# Side-chain variants of a minibinder against a Rhodococcus DUF4873 protein

The site on this Rhodococcus DUF4873 domain-containing protein posed a mixed chemical problem: a binder had to cover exposed nonpolar side chains on a sheet and its loops while accommodating the charged and polar groups among them.

Target sequence: MSDFSADTGEDHGEPDGYSGRALVTVGAHPTLALDVQLVGHFEPISGRYLWQGRVRKLAESMPDGVRVGPGAELEIETPEGSGIATVSSIDLWGSHMIEGRSGRPFAAMEDTEGLL

Starting sequence of the 75-residue helical minibinder: AEEMFRRLKDLTFAEIYAAKSEKEAENILFMFFVLFVEIVRKVPPGSPEARRLPRKYERAKNELIAIFREKRRQQ

A model of the two together, with the target as the first chain:
């Protein structure tokens, strides 16, 4: 049958990402501990790993008068790795939406093994 | 790319109509953003699609938010 009913894989397919605390650094500002949600997948045709995410409460964690808007570069470090992203926009709930610019800051399911 | 975006938009609308909480809507719209970025990254920079898709995304996003808010008010 279709082993790719694993695309329903809320049991297994969801680990391509990271949700939790991360260290977020904007330029020369002090590193902040913020909640993030990062999602990614390996794109087979291009051979690249693509990831995006959102960072919660970044604006209110910055000093008064410091604004972090589209184009800003963030360093993101999770327990599973680190990476660089840029801010794309700020959502309705105040989260900074980000696009990955480097390798992923989290473990993927396995690089190409796809064992499960 | 515009056809892929249209499909993504249609699926996202269906999900918003089915959403029962603000948390669900927030997550649906986050995934809309995630998948939109993946689509637009495949479009050549400077192409007409690269300019049109972000505008279509913003319009769809605003419509989706409005739908969810109206739906919540009717509950």
């Amino acid at each position: 049958m279709s082993d790719f009913s694993a695309d329903t894989g809320e049991d297994h397919g969801e680990p391509d990402g990271y949700s939790g605390r991360a260290l977020v650094t904007v330029g020369a500002h002090p590193t902040l501990a913020l909640d993030v949600q990062l999602v990614g997948h390996f794109e087979p045709i291009s051979g690249r790993y693509l990831w995006q995410g959102r960072v919660r409460k970044l604006a209110e964690s910055m000093p008064d008068g410091v604004r972090v808007g589209p184009g800003a570069e963030l360093e993101i470090e999770t327990p599973e790795g680190s990476g660089i992203a840029t801010v794309s926009s700020i959502d309705l709930w105040g989260s900074h939406m980000i696009e990955g610019r480097s390798g992923r800051p989290f473990a993927a399911m396995e690089d190409t093994e796809g064992l499960l | 790319a515009e056809e892929m975006f249209r499909r993504l938009k249609d699926l996202t609308f269906a999900e918003i109509y089915a959403a029962k909480s603000e948390k669900e809507a927030e997550n649906i719209l986050f995934m809309f953003f995630v998948l939109f970025v993946e689509i637009v990254r495949k479009v050549p920079p400077g192409s007409p699609e690269a300019r049109r898709l972000p505008r279509k995304y913003e319009r769809a996003k605003n419509e989706l938010i409005a739908i969810f808010r109206e739906k919540r008010r009717q509950q």

All structures and outcomes were computed, and none was measured experimentally. Each variant was made from, and compared with, the best design so far, called the reference.

(1) Lysine was placed at binder Arg41 in helix 2, where the arginine lay against target Leu50 and near the like charge of target Arg101. Judged against the reference, the predicted hold on the target was looser. No reliable pose emerged; since the charge was retained, side-chain shape or reach may have mattered.

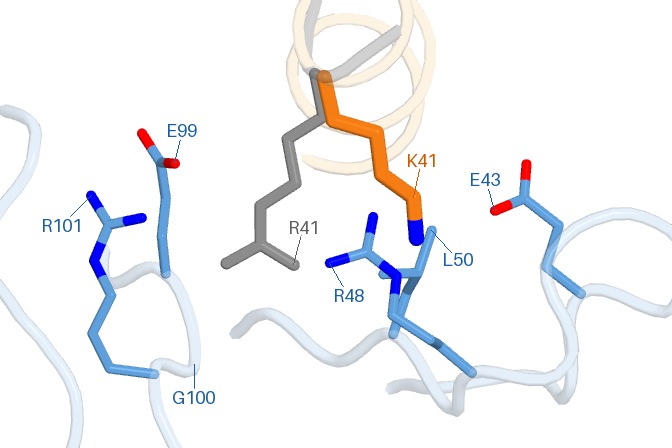
Lysine (orange) in place of Arg41 (gray), overlaid on the reference pose, with target residues including Leu50, Glu99 and Arg101 in blue. In every panel, a dashed line is a polar contact in that particular model; the text counts only contacts that most of the models share.

(2) Histidine was tested in place of binder Phe30, whose ring extended from helix 2 onto target Gln37, Val39, Gly53, Arg54 and Met97. The variant was predicted to bind worse. It could not be placed with confidence, and a smaller, more polar ring probably suited this patch of sheet less well.

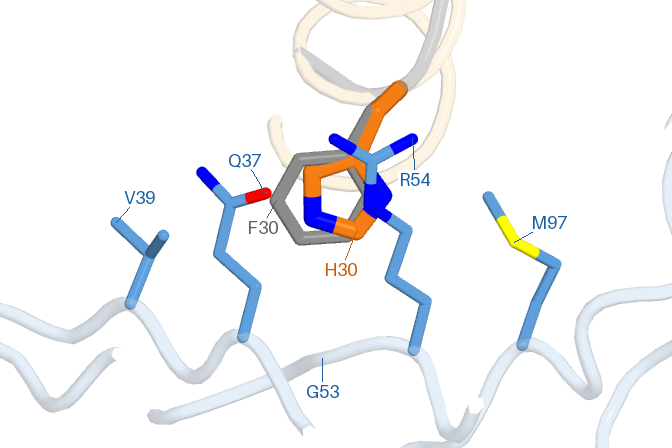
Histidine in place of Phe30, overlaid on the reference pose beside target Gln37, Val39, Gly53, Arg54 and Met97.

(3) The binder received arginine in place of Glu38, which hydrogen-bonded to target His41, and leucine in place of Arg69, which grazed target Leu92 from helix 3. The predicted outcome was a large gain of affinity, and this variant became the reference. Arg38 lay against target His41 without the hydrogen bond, while Leu69 only brushed Leu92. These contacts did not explain the gain, and neither mutation could be credited alone.

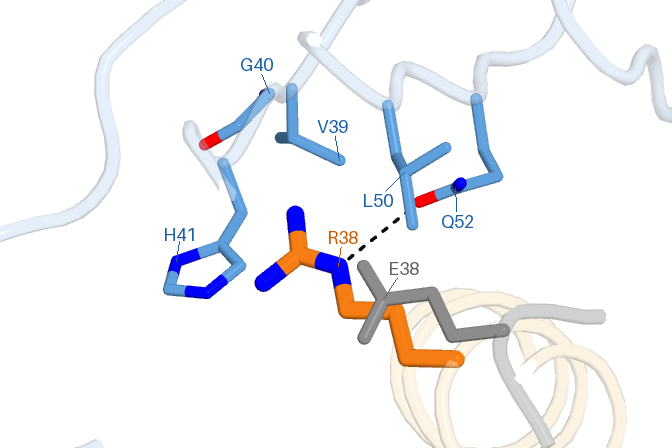
Arginine in place of Glu38, with target Val39, His41, Leu50 and Gln52.

(4) Histidine in place of binder Phe30 was tested in the new reference, where the phenyl ring covered target Gln37, Gly53, Arg54 and Met97. The mutation shifted predicted binding very unfavorably. Again no dependable pose was found, suggesting that this position needed a nonpolar ring in both backgrounds.

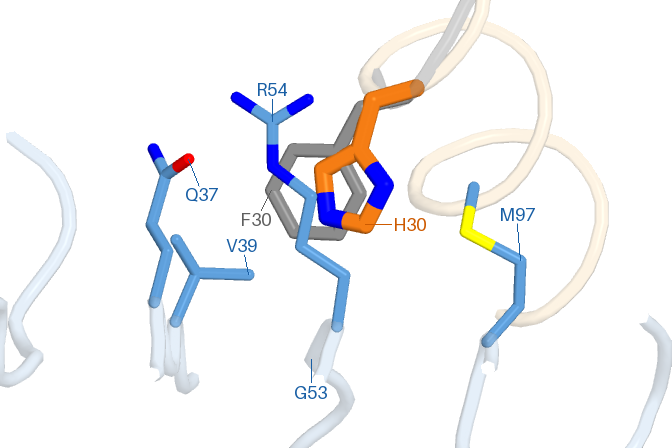
Histidine in place of Phe30, superimposed on the reference pose near target Gln37, Gly53, Arg54 and Met97.

(5) Isoleucine was introduced in place of binder Leu35, a helix 2 residue with no persistent target contact. The complex was expected to form about as readily, and leucine was kept. Isoleucine also made no lasting contact, consistent with a neutral exchange of similar side chains.

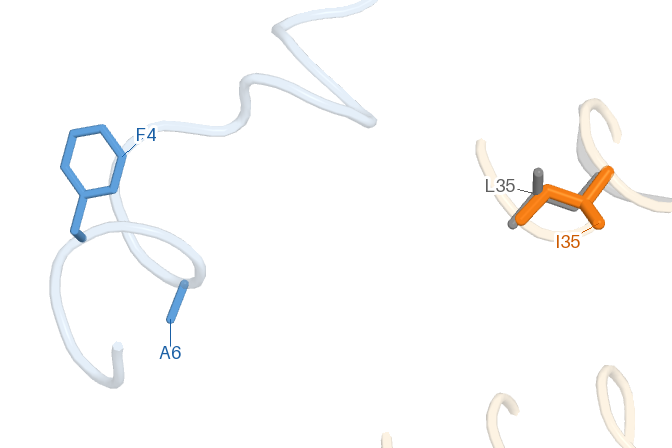
Isoleucine in place of Leu35, with target Phe4 and Ala6.

(6) This binder variant combined tryptophan in place of Thr12, threonine in place of Val34 and valine in place of Leu69. Thr12 had no stable target contact, Val34 rested on target Val39 and Gln52, and Leu69 grazed target Leu92. The modelled hold was far looser than that of the reference, with no reliable pose. A hydroxyl in the packed position 34 may have been costly, but its effect was not isolated.

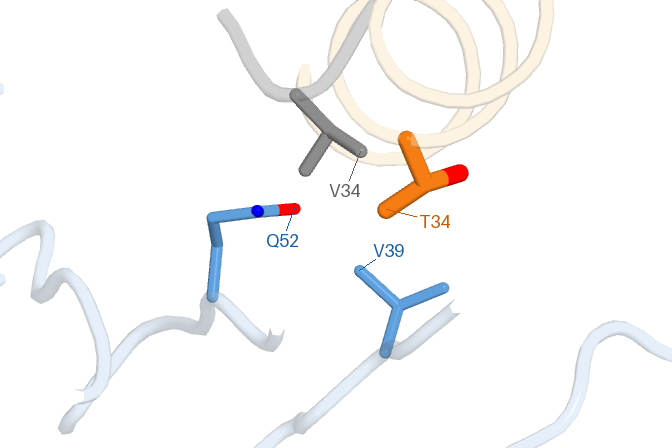
Threonine in place of Val34, with target Val39 and Gln52.

(7) The binder received leucine in place of Glu15, glutamine in place of Arg38 and proline in place of Phe68. Glu15 had no regular target partner, Arg38 touched target His41, and Phe68 lay on target Leu92 and Trp93. This variant was predicted to bind far worse and could not be positioned reliably. Proline may have disrupted helix 3, although the other mutations could have contributed.

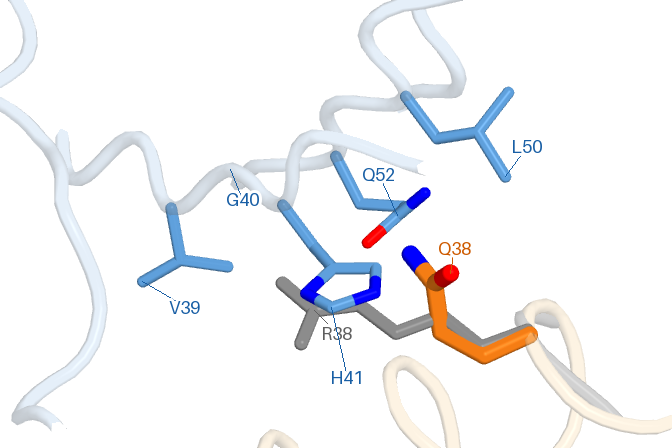
Glutamine in place of Arg38, overlaid on the reference pose near target Val39, His41 and Gln52.

(8) Isoleucine was tested in place of binder Phe68, which contacted the target loop at Leu92 and Trp93. A gain of affinity was predicted, and the mutation was carried forward. Ile68 kept the Trp93 contact, while binder Ile65 and Leu69 now settled against Leu92. The smaller side chain probably let helix 3 fit the loop more closely.

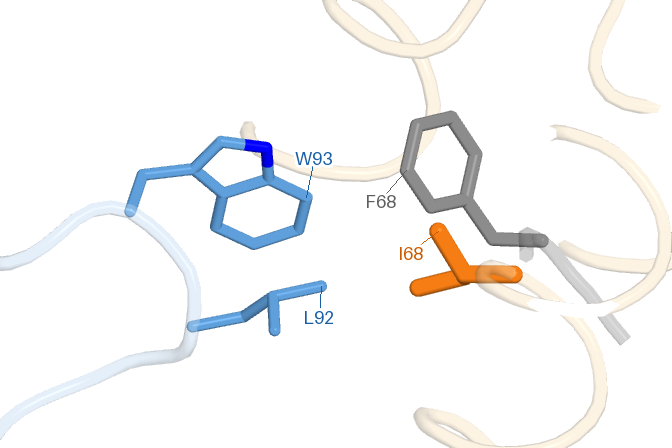
Isoleucine in place of Phe68, with target Leu92 and Trp93.

(9) Lysine in place of Asn27, arginine in place of Phe33 and methionine in place of Arg72 entered the binder together. Asn27 hydrogen-bonded to target Arg54, Phe33 covered target Gln52, Ser88, Met97 and Ile98, and Arg72 skimmed target Leu92 and Trp93. The combination shifted computed binding very unfavorably and gave no trustworthy pose. Lost aromatic packing and a positive charge beside target Arg54 were both plausible causes.

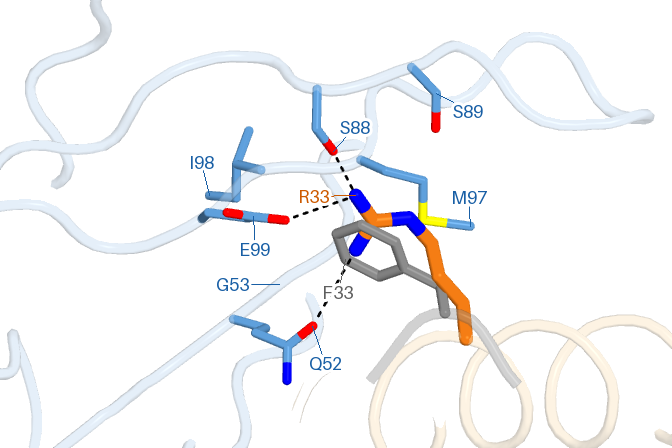
Arginine in place of Phe33, with target Gln52, Ser88, Met97 and Ile98.

(10) Tyrosine was introduced in place of binder Glu26 in helix 2. The glutamate formed salt bridges with target Arg54 and Arg56 and touched target Trp93, though it lay near the like charge of target Asp91. The complex was expected to form far less readily. Its pose was uncertain, but loss of both salt bridges was the likely cause.

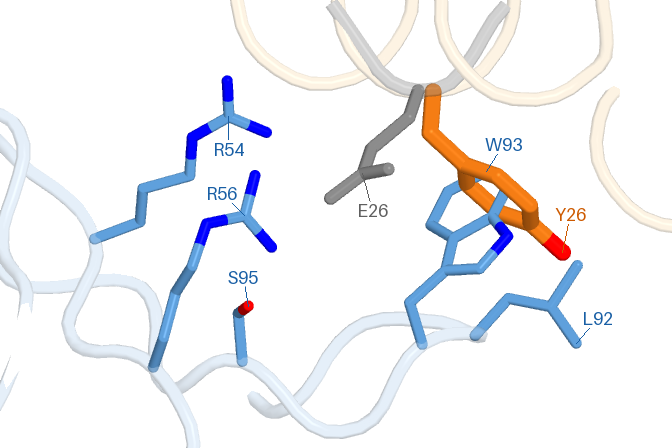
Tyrosine in place of Glu26, overlaid on the reference pose near target Arg54, Arg56 and Trp93.

(11) The binder received valine in place of both Glu22, which lay against and hydrogen-bonded to target Trp93, and Phe33, which covered the sheet around target Met97. The predicted hold was far looser than that of the reference. No dependable pose was obtained. Valine could supply neither the hydrogen bond nor the broad ring, and either loss may have mattered.

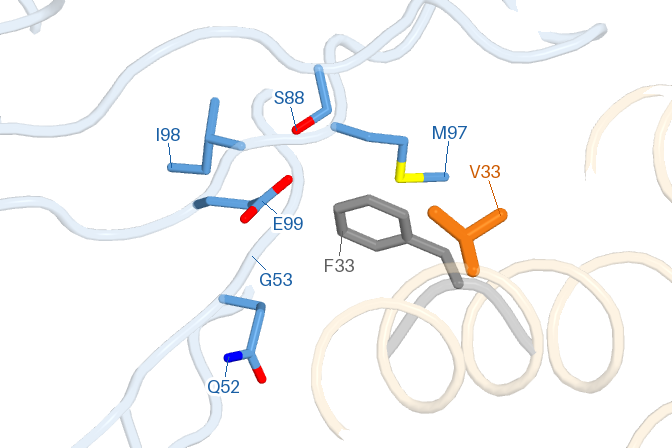
Valine in place of Phe33, overlaid on the reference pose near target Gln52, Ser88, Met97 and Ile98.

(12) Isoleucine in place of binder Ala25 was paired with tyrosine in place of binder Arg72. Both original residues grazed target Trp93, and Arg72 also brushed target Leu92. The variant was predicted to bind worse. Ile25 pressed against Trp93, but Tyr72 made no lasting contact, and binder Ile68 and Leu69 lost their packing on Trp93 and Leu92, respectively. The mutations may have displaced helix 3 from the loop.

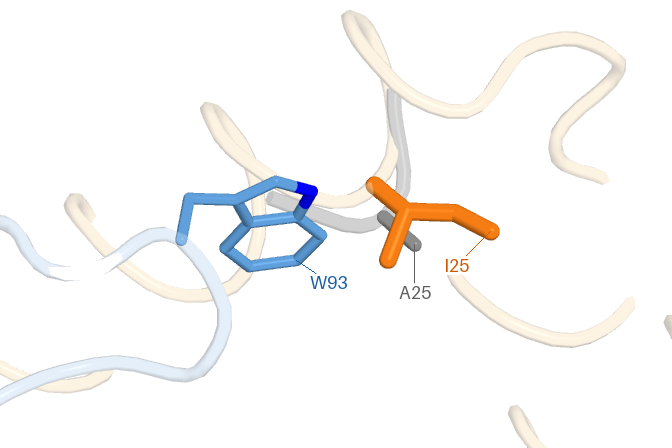
Isoleucine in place of Ala25, with target Trp93.

(13) Serine was tested in place of binder Arg38, which in this reference both touched and hydrogen-bonded to target His41. Essentially no change in affinity was predicted, and arginine was kept. Serine scarcely reached His41, while binder Phe33 gained contact with target Glu99 and binder Arg41 approached the like charge of target Arg48. Arginine thus seemed dispensable at position 38.

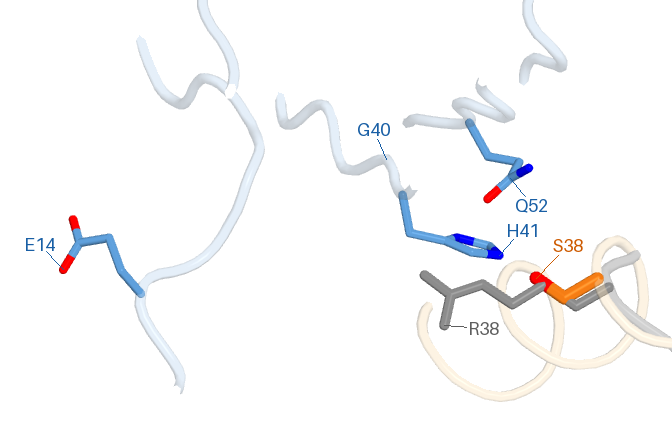
Serine in place of Arg38, with target Glu14, Gly40, His41 and Gln52.

(14) Arginine was introduced in place of binder Pro54, a helix 3 residue without a stable target contact. The mutation shifted predicted binding favorably and joined the reference. The arginine made no persistent contact either, although binder Phe33 gained packing against target Glu99. The effect was presumably indirect, perhaps through a more regular helix 3.

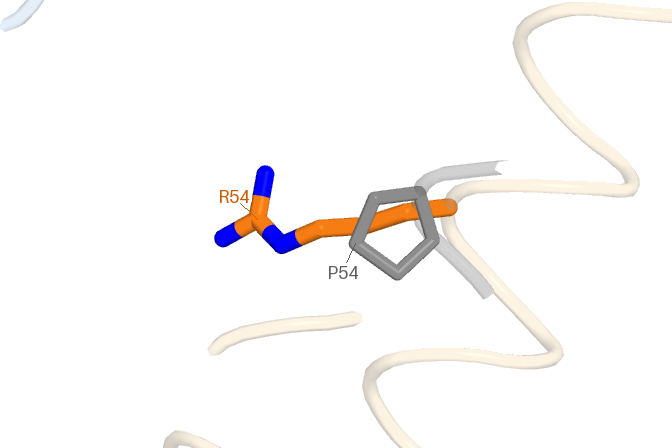
Arginine in place of binder Pro54, with no target residue near enough to be drawn.

(15) Leucine was tested in place of binder Asn27, the helix 2 residue that hydrogen-bonded to target Arg54. The complex was expected to form less readily. Leucine found no steady partner, and the lost hydrogen bond apparently outweighed gains elsewhere, including a salt bridge from binder Arg54 to target Glu99.

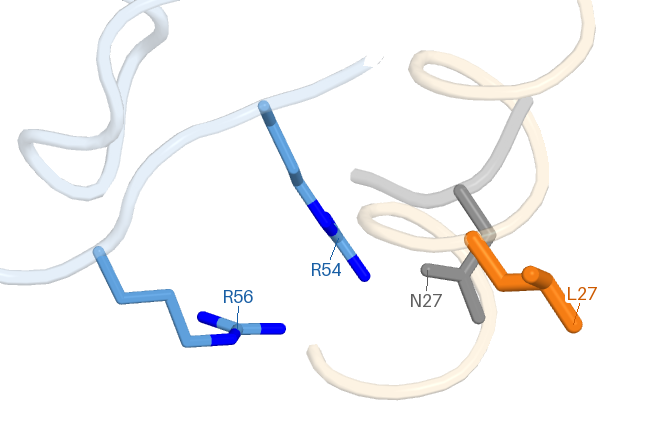
Leucine in place of Asn27, with target Arg54 and Arg56.

(16) Binder helix 2 received methionine in place of Leu29, tyrosine in place of Leu35 and histidine in place of Arg41. Leu29 touched target Trp93, Leu35 had no steady partner, and Arg41 lay on target Leu50, salt-bridged to target Glu99 but close to target Arg101. The predicted outcome was a gain of affinity, and all three mutations were carried forward. Met29 kept the Trp93 contact, Tyr35 reached target Met1, Phe4 and Ser5, and binder His41 stayed on Leu50 without either charge interaction. Binder Ala25 also settled onto Trp93, while binder Glu22 lost its packing there. Broader coverage and reduced repulsion may both have helped, but they were not separated.

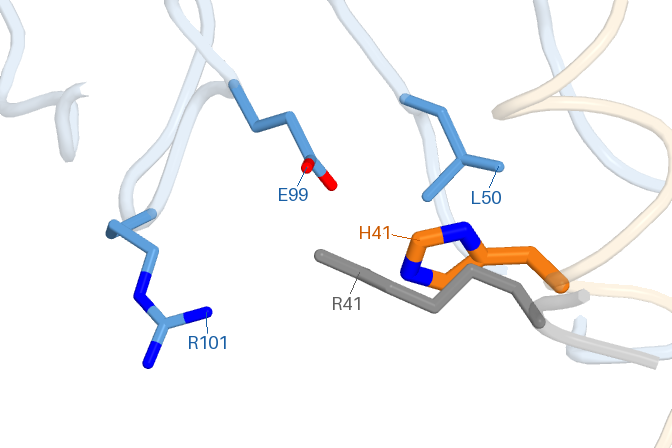
Histidine in place of binder Arg41, with target Leu50, Glu99 and Arg101.

(17) Tyrosine in place of binder Glu26 was tested in this reference, where the glutamate still bridged target Arg54 and Arg56. The mutation shifted predicted binding very unfavorably and left no reliable pose. Packing added elsewhere apparently could not replace the charge pairing.

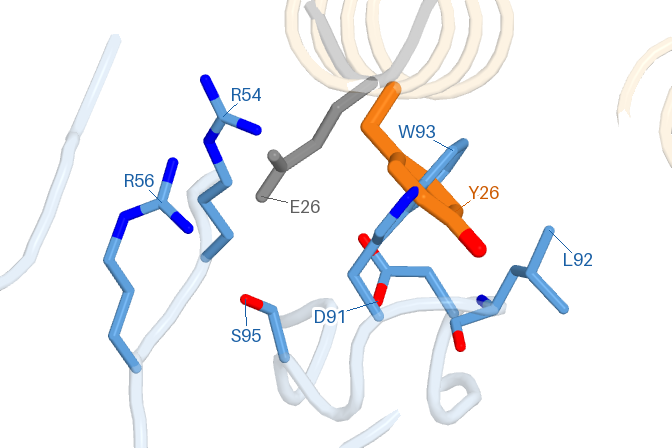
Tyrosine in place of Glu26, superimposed on the reference pose near target Arg54, Arg56, Asp91 and Trp93.

(18) Tryptophan was introduced in place of binder Glu26, the partner of target Arg54, Arg56 and Trp93. The complex was expected to form far less readily, and its geometry was uncertain. As with tyrosine, a bulky neutral ring was probably a poor substitute for a carboxylate facing two arginines.

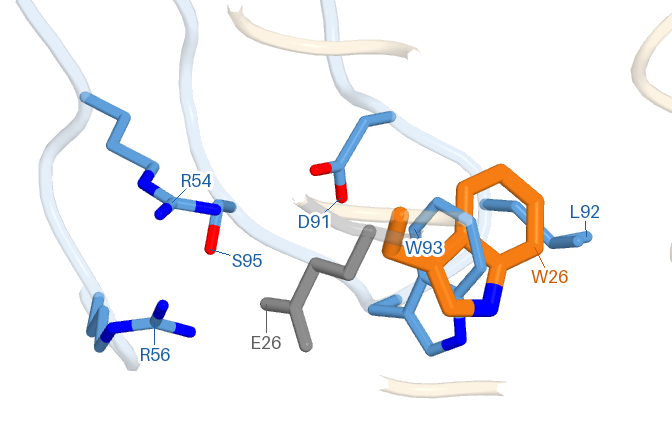
Tryptophan in place of Glu26, overlaid on the reference pose near target Arg54, Arg56, Asp91 and Trp93.

(19) The binder received valine in place of Ala25, which rested on target Trp93, and glutamine in place of Met31, which touched target Met1. Judged against the reference, the predicted hold was looser. Val25 still met Trp93, but binder Ile68 no longer did, and Gln31 made no lasting contact. Crowding at Trp93, as suspected with isoleucine at position 25, or loss of the Met1 contact could have been responsible.

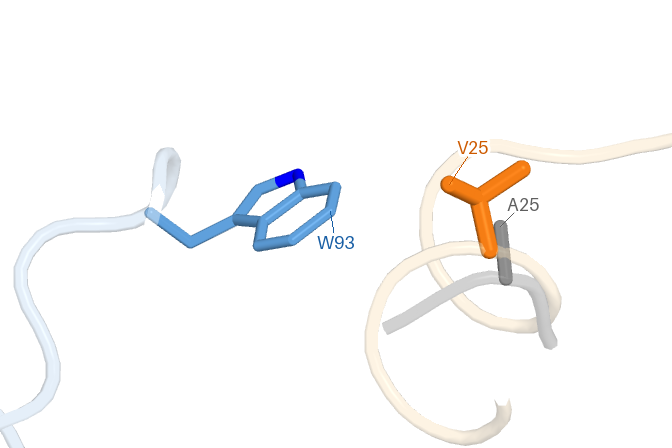
Valine in place of Ala25, with target Trp93.

Variant 16 was the best design overall and was predicted to bind far better than the start. Its interface was modelled with confidence, and it differed from the starting binder by Met29, Tyr35, Arg38, His41, Arg54, Ile68 and Leu69.

Final sequence: AEEMFRRLKDLTFAEIYAAKSEKEAENIMFMFFVYFVRIVHKVPPGSPEARRLRRKYERAKNELIAIILEKRRQQ

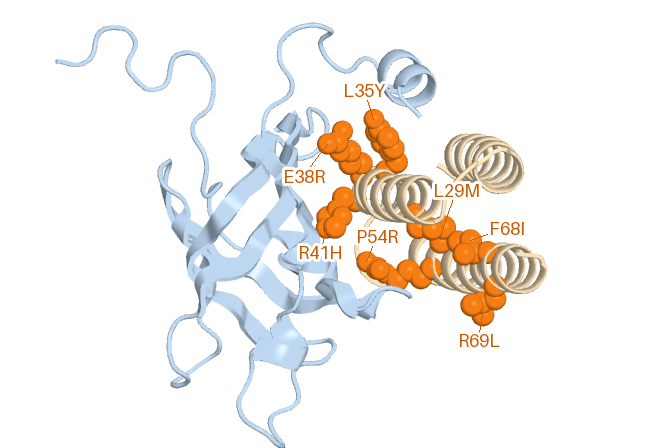
The final complex, with the target pale blue, the binder pale orange and side chains that differ from the start as orange spheres.

The predictions favored an interface carried by binder helix 2, with Glu26 facing target Arg54 and Arg56, Asn27 hydrogen-bonding to target Arg54, and nonpolar Phe30, Phe33 and Val34 covering the sheet. Around target Leu92 and Trp93, they favored a binder with a hydrogen-bonding Glu22, a small Ala25 and nonaromatic hydrophobic side chains at 29, 65, 68 and 69. The best design also extended Tyr35 toward the target's N-terminus and set histidine against target Leu50, though these mutations were tested only in combination. Binder position 38 accepted arginine or serine, and position 54 favored arginine over proline. The predictions disfavored aromatic rings at binder position 26, leucine at 27, histidine at 30 and lysine at 41. Less certainly, because the evidence came from combined mutations, they also disfavored added bulk at 25, loss of the ring at 33, polar side chains at 31 and 34, and proline at 68.